Fitting a helical minibinder to a Thermoprotei nucleotidyltransferase domain

The surface covered by the binder ran along the N-terminal helical stretch of the target, a nucleotidyltransferase domain-containing protein from Thermoprotei. It took in a neighbouring helix end and loop and reached the C-terminal tail, presenting a mixture of aromatic, aliphatic, polar and charged groups.

Target sequence: MLKGFDIYVEYFRKRSELMSRFSEFLSNVREDVEGIIPNAEVYLFGSYAEGRAVASSDIDILIIINEEDRVNAEEVKTVVKRKYIEYPVEVHVVTKEEFERWYRRFIGKLVKI

Starting binder sequence: SEEEKETKKEIKKAVLKILKSFVGELEKILEKIKKNGDDNDEEVRELVQQVYELIQEFKKQIEKVKKNQ

The binder had 69 residues and two helices. Its first helix spanned the site from target K112 at one end to target L2 and F5 at the other, while its second lay beside the target helix from F5 to S20. Nothing here was measured: the structures were predicted, and each change in binding stands for a change in how a model scored the interface. Each round mutated the best design so far, called the incumbent, and was judged against it.

Round 1 combined E25P with E57D, and computed binding went down sharply. In the first helix, E25 had rested against target F12 and V54 and hydrogen-bonded to the backbone of target A55. In the second, E57 had hydrogen-bonded to target S16. The mutant could not be placed reliably on the target. Proline, which disrupts helices and cannot make that side-chain bond, was the likelier cause, although it was not tested alone.

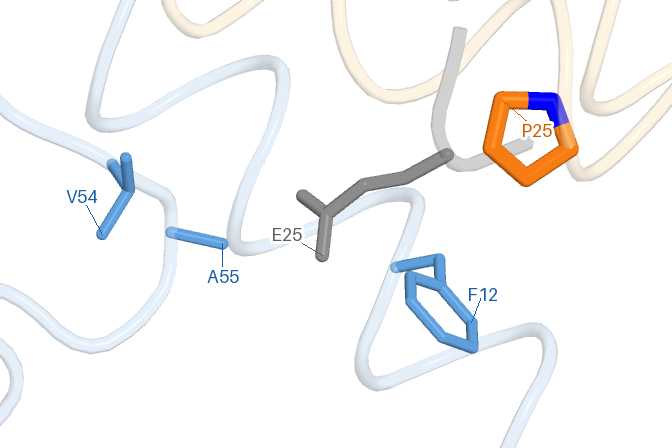
E25P beside target F12, V54 and A55, with the old side chain in gray, the new one in orange and target residues in blue. Each close-up shows one of several predicted models, with close polar atoms joined by dashes; the description keeps to bonds found in a majority of the models.

Round 2 tried E57K, which was predicted to be harmless. Lysine still touched target S16 but gave up the hydrogen bond. Since even a reversal of charge made little difference, neither that bond nor the negative charge appeared essential. The starting design remained the incumbent.

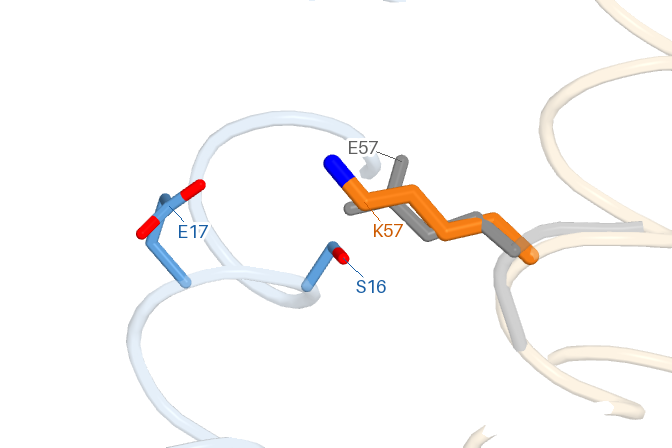
E57K with target S16 and E17.

In round 3, F22V was predicted to weaken binding greatly. Binder F22 had projected from the middle of the first helix into a site lined by target F12, R15, M19, V54 and A55, bridging the target's helix and loop. With valine, no dependable complex emerged. The small branched side chain probably could not fill the space occupied by the ring, and the mutation was discarded.

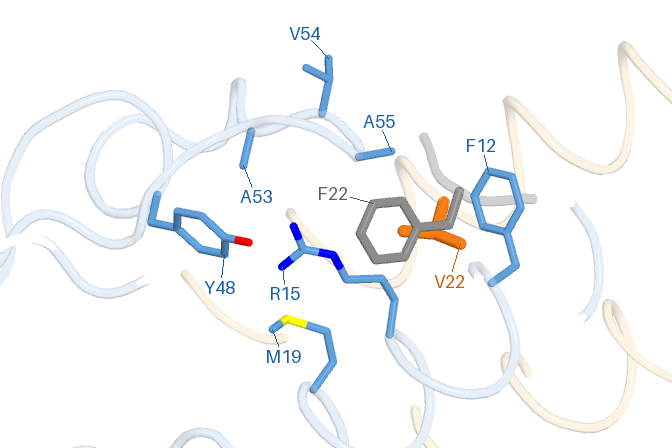
F22V among target F12, R15, M19, Y48, V54 and A55.

Round 4 paired E3W with L19R and was far inferior by the score. Near the binder's N terminus, E3 had formed a salt bridge with target K112, while binder L19 had lain against target M19. The mutant's position was too uncertain for new contacts to be read. Losing the charge pair, bringing arginine into a nonpolar contact, or both could have been responsible.

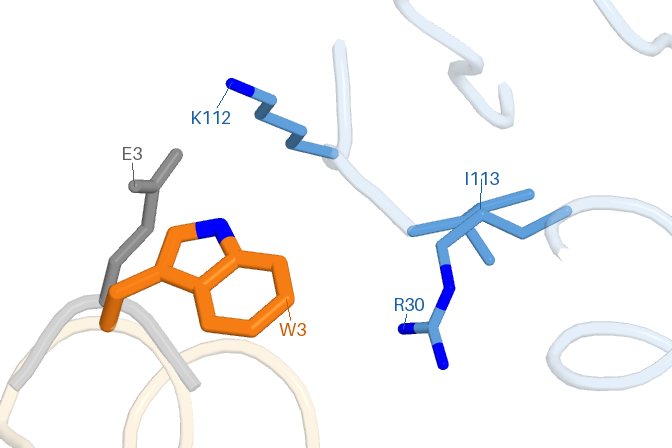
E3W near target R30, K112 and I113.

Round 5 introduced F22H and E25H, which together were predicted to diminish binding severely. Both original residues had met target F12, V54 and A55, and without them the model found no convincing arrangement. Histidine is aromatic but smaller and more polar than phenylalanine, so it may have suited this site poorly. That reading agreed with round 3, though the loss of E25 could also have contributed.

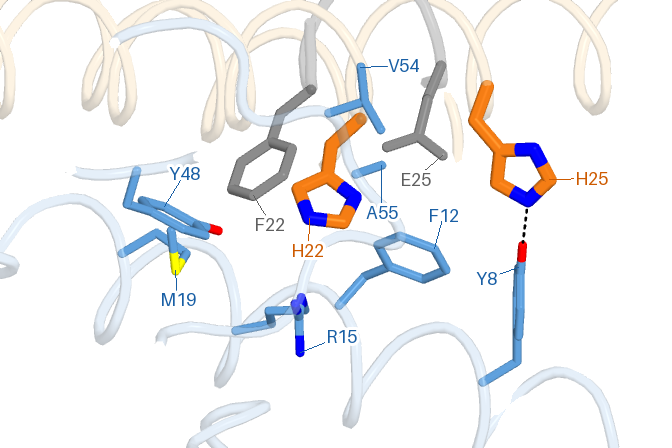
F22H and E25H with target F12, R15, M19, V54 and A55.

With L54V in round 6, computed binding fell steeply. From the second helix, L54 had reached target V9, F12 and R13, whereas valine reached only R13. A new salt bridge between binder E53 and target R13 did not compensate. Leucine's extra length seemed necessary to meet the nonpolar face of the target helix, and valine's lower helix propensity may have added to the cost.

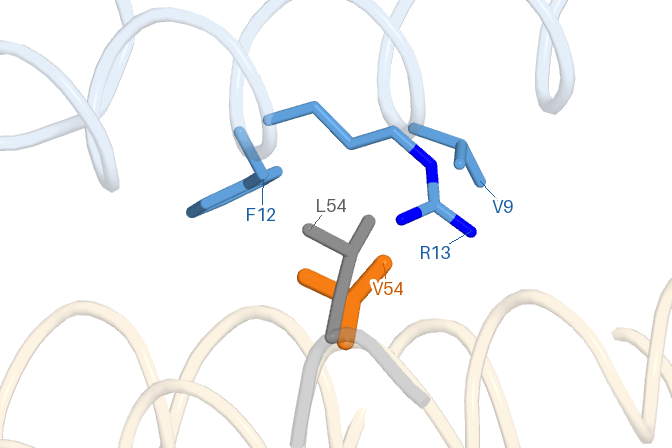
L54V opposite target V9, F12 and R13.

Round 7 made I18T and Q61I, a pair predicted to be harmful. Binder I18 had nestled among target M19, Y48, G51 and A53, and binder Q61 had hydrogen-bonded to target S16 and S20. The binder now sat differently, and neither new residue kept a consistent contact. A nonpolar contact had been given a hydroxyl and a polar contact had lost its amide, so either mismatch could explain the result. The starting design still stood.

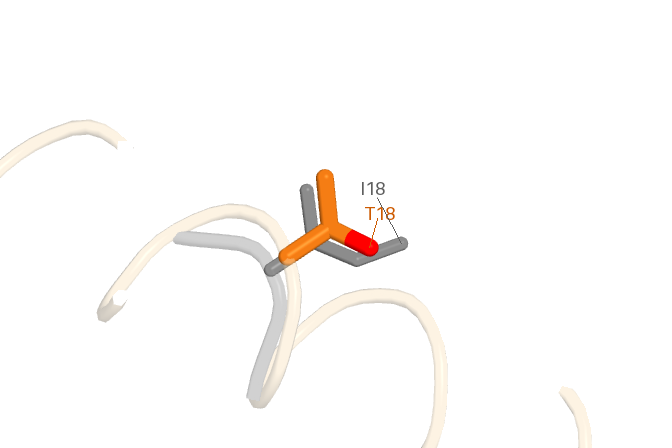
I18T, with the old binder laid onto the new pose.

Round 8 tried S21R, which was predicted to strengthen binding. In the first helix, serine had only grazed target A53 and V54. Arginine lay along target R52 and hydrogen-bonded to its backbone, and elsewhere binder V44 met target L2. Although both arginines were positively charged, a long side chain can reach a backbone carbonyl whatever the charge of the residue bearing it, which plausibly explained the gain. The S21R design became the incumbent.

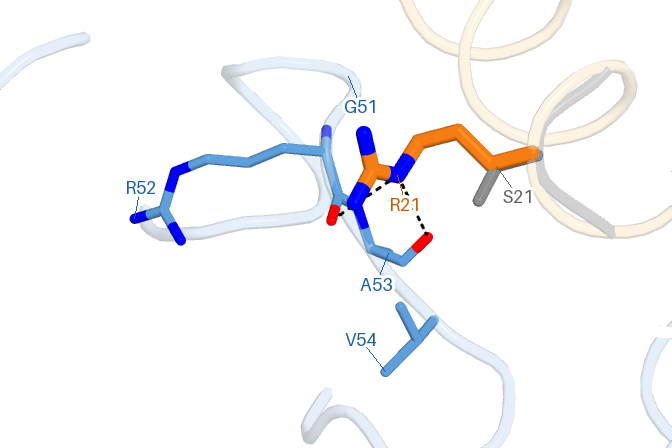
S21R beside target G51, R52, A53 and V54.

In round 9, L47F left computed binding about level. This second-helix leucine had touched target L2 and F5. Phenylalanine touched target F5 and V9 instead, and binder V44 also lost touch with target L2. The larger residue apparently traded one nonpolar contact for another, and it was not retained.

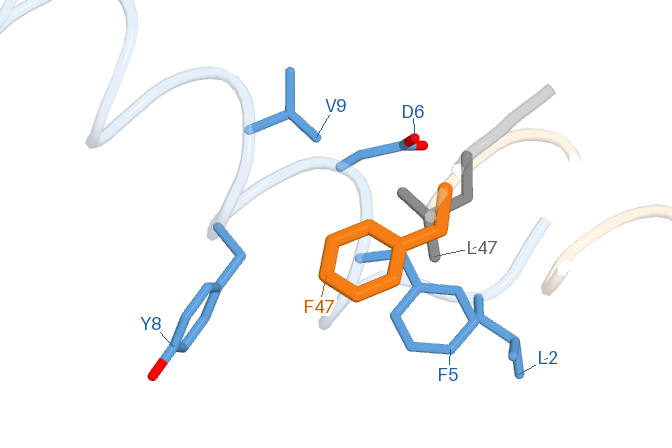
L47F with target L2, F5, D6, Y8 and V9.

Round 10 combined A14Y and Q50W, and the variant was much inferior by the score. Binder A14 had sat just within reach of target Y48, A49 and G51, while binder Q50 had hydrogen-bonded to target R13. No trustworthy placement was obtained. Tyrosine may have crowded a close approach between the chains, or tryptophan may have fitted badly in place of the polar contact.

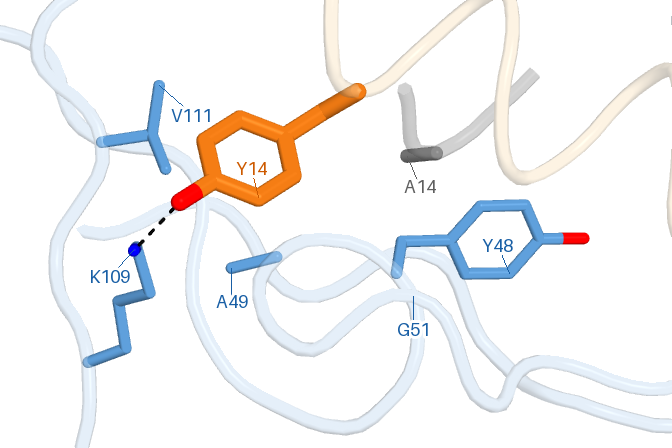
A14Y near target Y48, A49, G51, K109 and V111.

Round 11 brought V15Q and V23I, together predicted to boost binding. Glutamine kept valine's contacts with target M19 and F22 and added a hydrogen bond to the M19 backbone. Binder I11 also gained target S23, and binder Q61 gained target M19, though binder E10 lost target V111. Position 23 had no lasting contact before or after, so any effect there was presumably indirect. Neither mutation could be credited alone, and both joined S21R in the new incumbent.

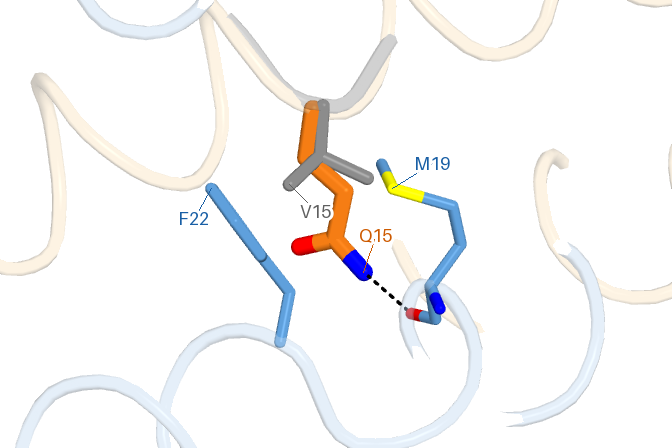
V15Q against target M19 and F22.

Round 12 changed the new glutamine by Q15M, with essentially no effect on computed binding. Methionine lost the backbone hydrogen bond but still met target M19 and F22, while binder E10 and I11 picked up target V111. The bond therefore seemed replaceable, and a long, helix-friendly side chain may have been the useful feature shared by both residues. Q15 stayed.

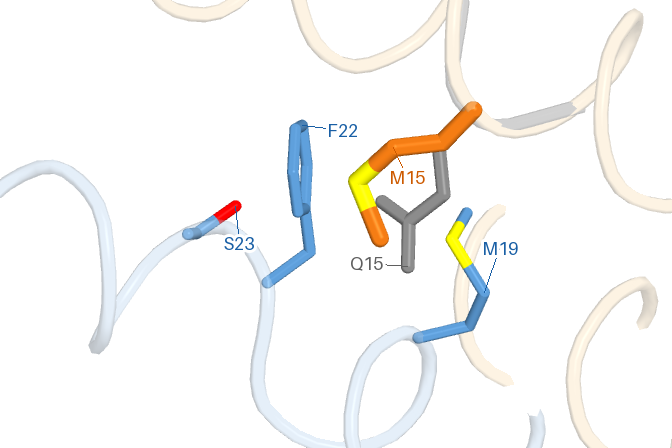
Q15M with target M19, F22 and S23.

D41S, in round 13, was predicted to be neutral. The position lay in the loop joining the binder's helices, and neither residue engaged the target consistently. Contacts appeared between binder E10 and target V111 and between binder L47 and target L2, but the incumbent was not displaced.

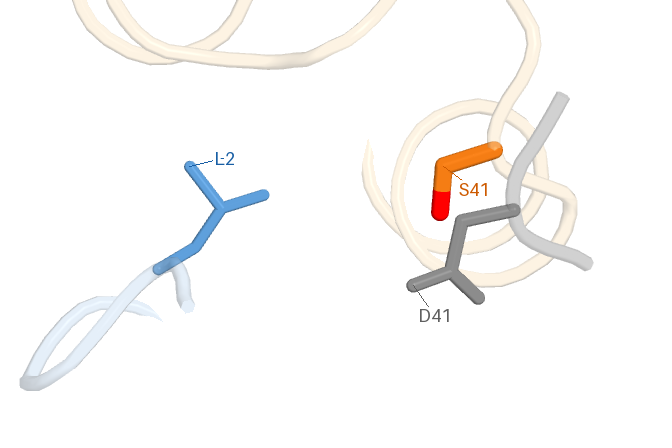
D41S and target L2.

Round 14 joined E3D to L26E, and computed binding went down. The shorter aspartate no longer formed the salt bridge with target K112. Glutamate at binder position 26 still touched target F12, but set a charge where leucine had offered the ring a nonpolar surface. Binder N36 also lost target M1. Either mutation could have been costly, and neither was kept.

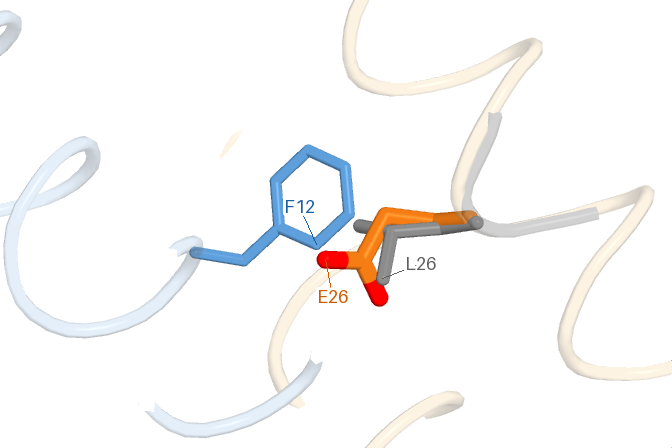
L26E next to target F12.

In round 15, I18V with I29L was comparable to the incumbent by the score. Valine preserved the contacts with target M19, Y48, G51 and A53, and leucine those with target F5 and Y8. Toward the target's tail, new contacts with V111 and I113 came with a possibly repulsive approach of binder K13 to target K109. Both positions seemed to accept a similar aliphatic residue, but the pair was not carried forward.

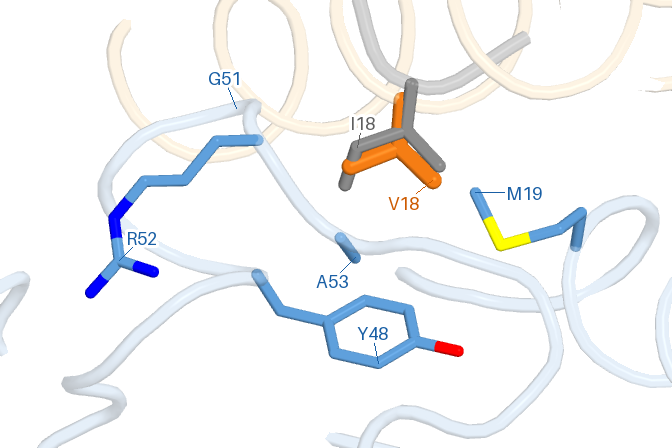
I18V among target M19, Y48, G51, R52 and A53.

Round 16 tested L19S, which was predicted to weaken binding. Leucine had pressed against target M19, which serine scarcely reached. The second helix's contacts shifted too: binder Q61 lost target M19 and its backbone bond to target S20, while binder F58 gained M19 and binder E57 bonded to target S16. This single mutation suggested a need for nonpolar bulk at position 19, consistent with round 4.

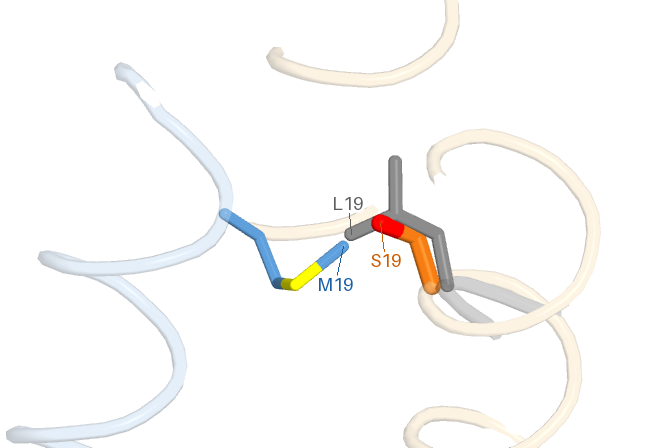
L19S beside target M19.

Computed binding held steady with I11L in round 17. Isoleucine, early in the first helix, had contacted target F22, S23 and L26. Leucine kept target L26 and exchanged the others for target V111. This largely nonpolar patch apparently accommodated either shape, and the incumbent kept I11.

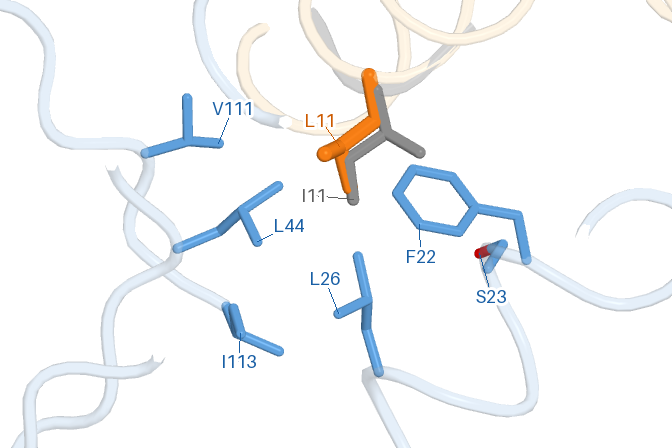
I11L with target F22, S23, L26 and V111.

Round 18 combined L26V and Q61S, which were predicted to be very harmful. Valine still met target F12, but serine only brushed target S16 and S20, losing glutamine's hydrogen bonds and its contact with target M19. Binder L54 also lost target V9, and a new bond from binder R21 to the backbone of target A53 did not rescue the variant. The contacts pointed toward Q61, also replaced in round 7, but valine could have shared the blame.

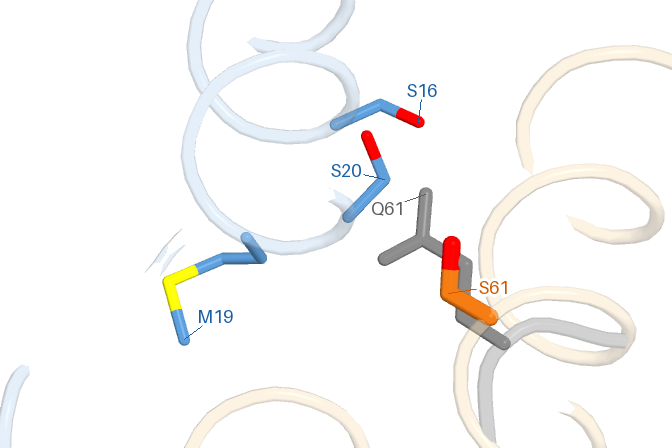
Q61S opposite target S16, M19 and S20.

Round 19 made G37L and E43D, and computed binding barely moved. Where glycine in the binder's loop had made no regular contact, leucine met target L2, K3 and F5. Binder E43 had been near the like-charged target D6, whereas aspartate merely skimmed target L2. These apparent benefits may have been offset, since binder I29, N36 and L54 lost target F5, M1 and V9, respectively. The pair was not adopted.

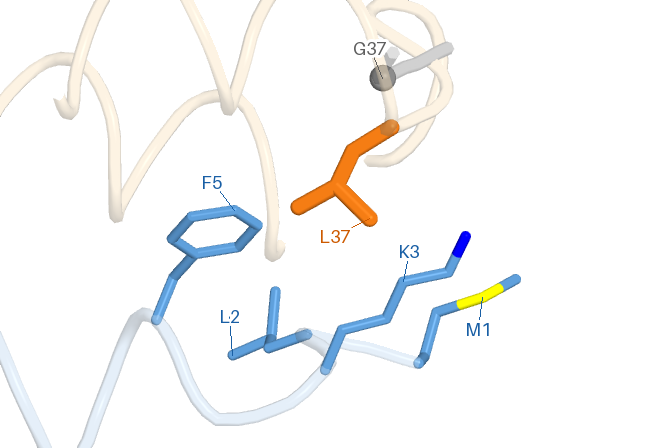
G37L near target M1, L2, K3 and F5.

The best design was therefore the incumbent from round 11, carrying V15Q, S21R and V23I. It was far superior to the start by the score, and its interface was predicted with confidence.

Final binder sequence: SEEEKETKKEIKKAQLKILKRFIGELEKILEKIKKNGDDNDEEVRELVQQVYELIQEFKKQIEKVKKNQ

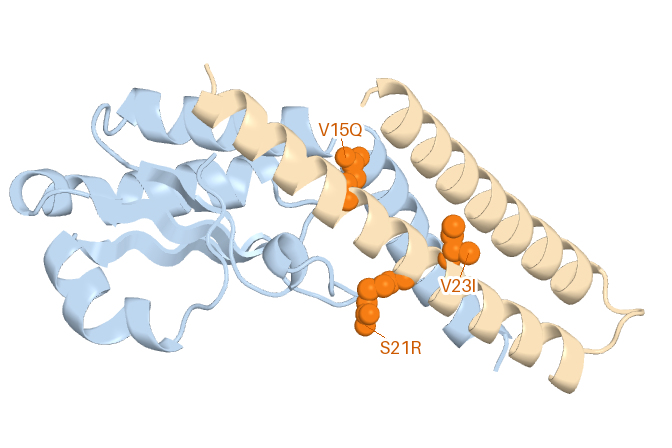
The whole final complex, with the target in pale blue, the binder in pale orange and the side chains changed by V15Q, S21R and V23I as orange spheres.

The predictions favored a binder that covered target F12 and M19 with nonpolar side chains of sufficient reach. Single mutations made the clearest case for a large aromatic at binder position 22 and leucines at 19 and 54. Paired mutations suggested, less firmly, keeping aliphatic residues at 18 and 26. Around this core, the predictions favored long side chains: arginine at 21 to reach the backbone of target R52, and glutamine or methionine at 15, tested only alongside I23. Glutamine at 61, bonding to target S16 and S20, and glutamate at 25, bonding to target A55, also appeared worth preserving, though neither was isolated.

Binder positions 11, 29 and 47 tolerated the nonpolar alternatives tried, while changes in the connecting loop brought no predicted gain. The thing to avoid was shrinking the core residues at 19, 22 and 54. With less certainty, the predictions also argued against polar or charged groups in the core, proline within the first helix, and bulky aromatics introduced together at 14 and 50.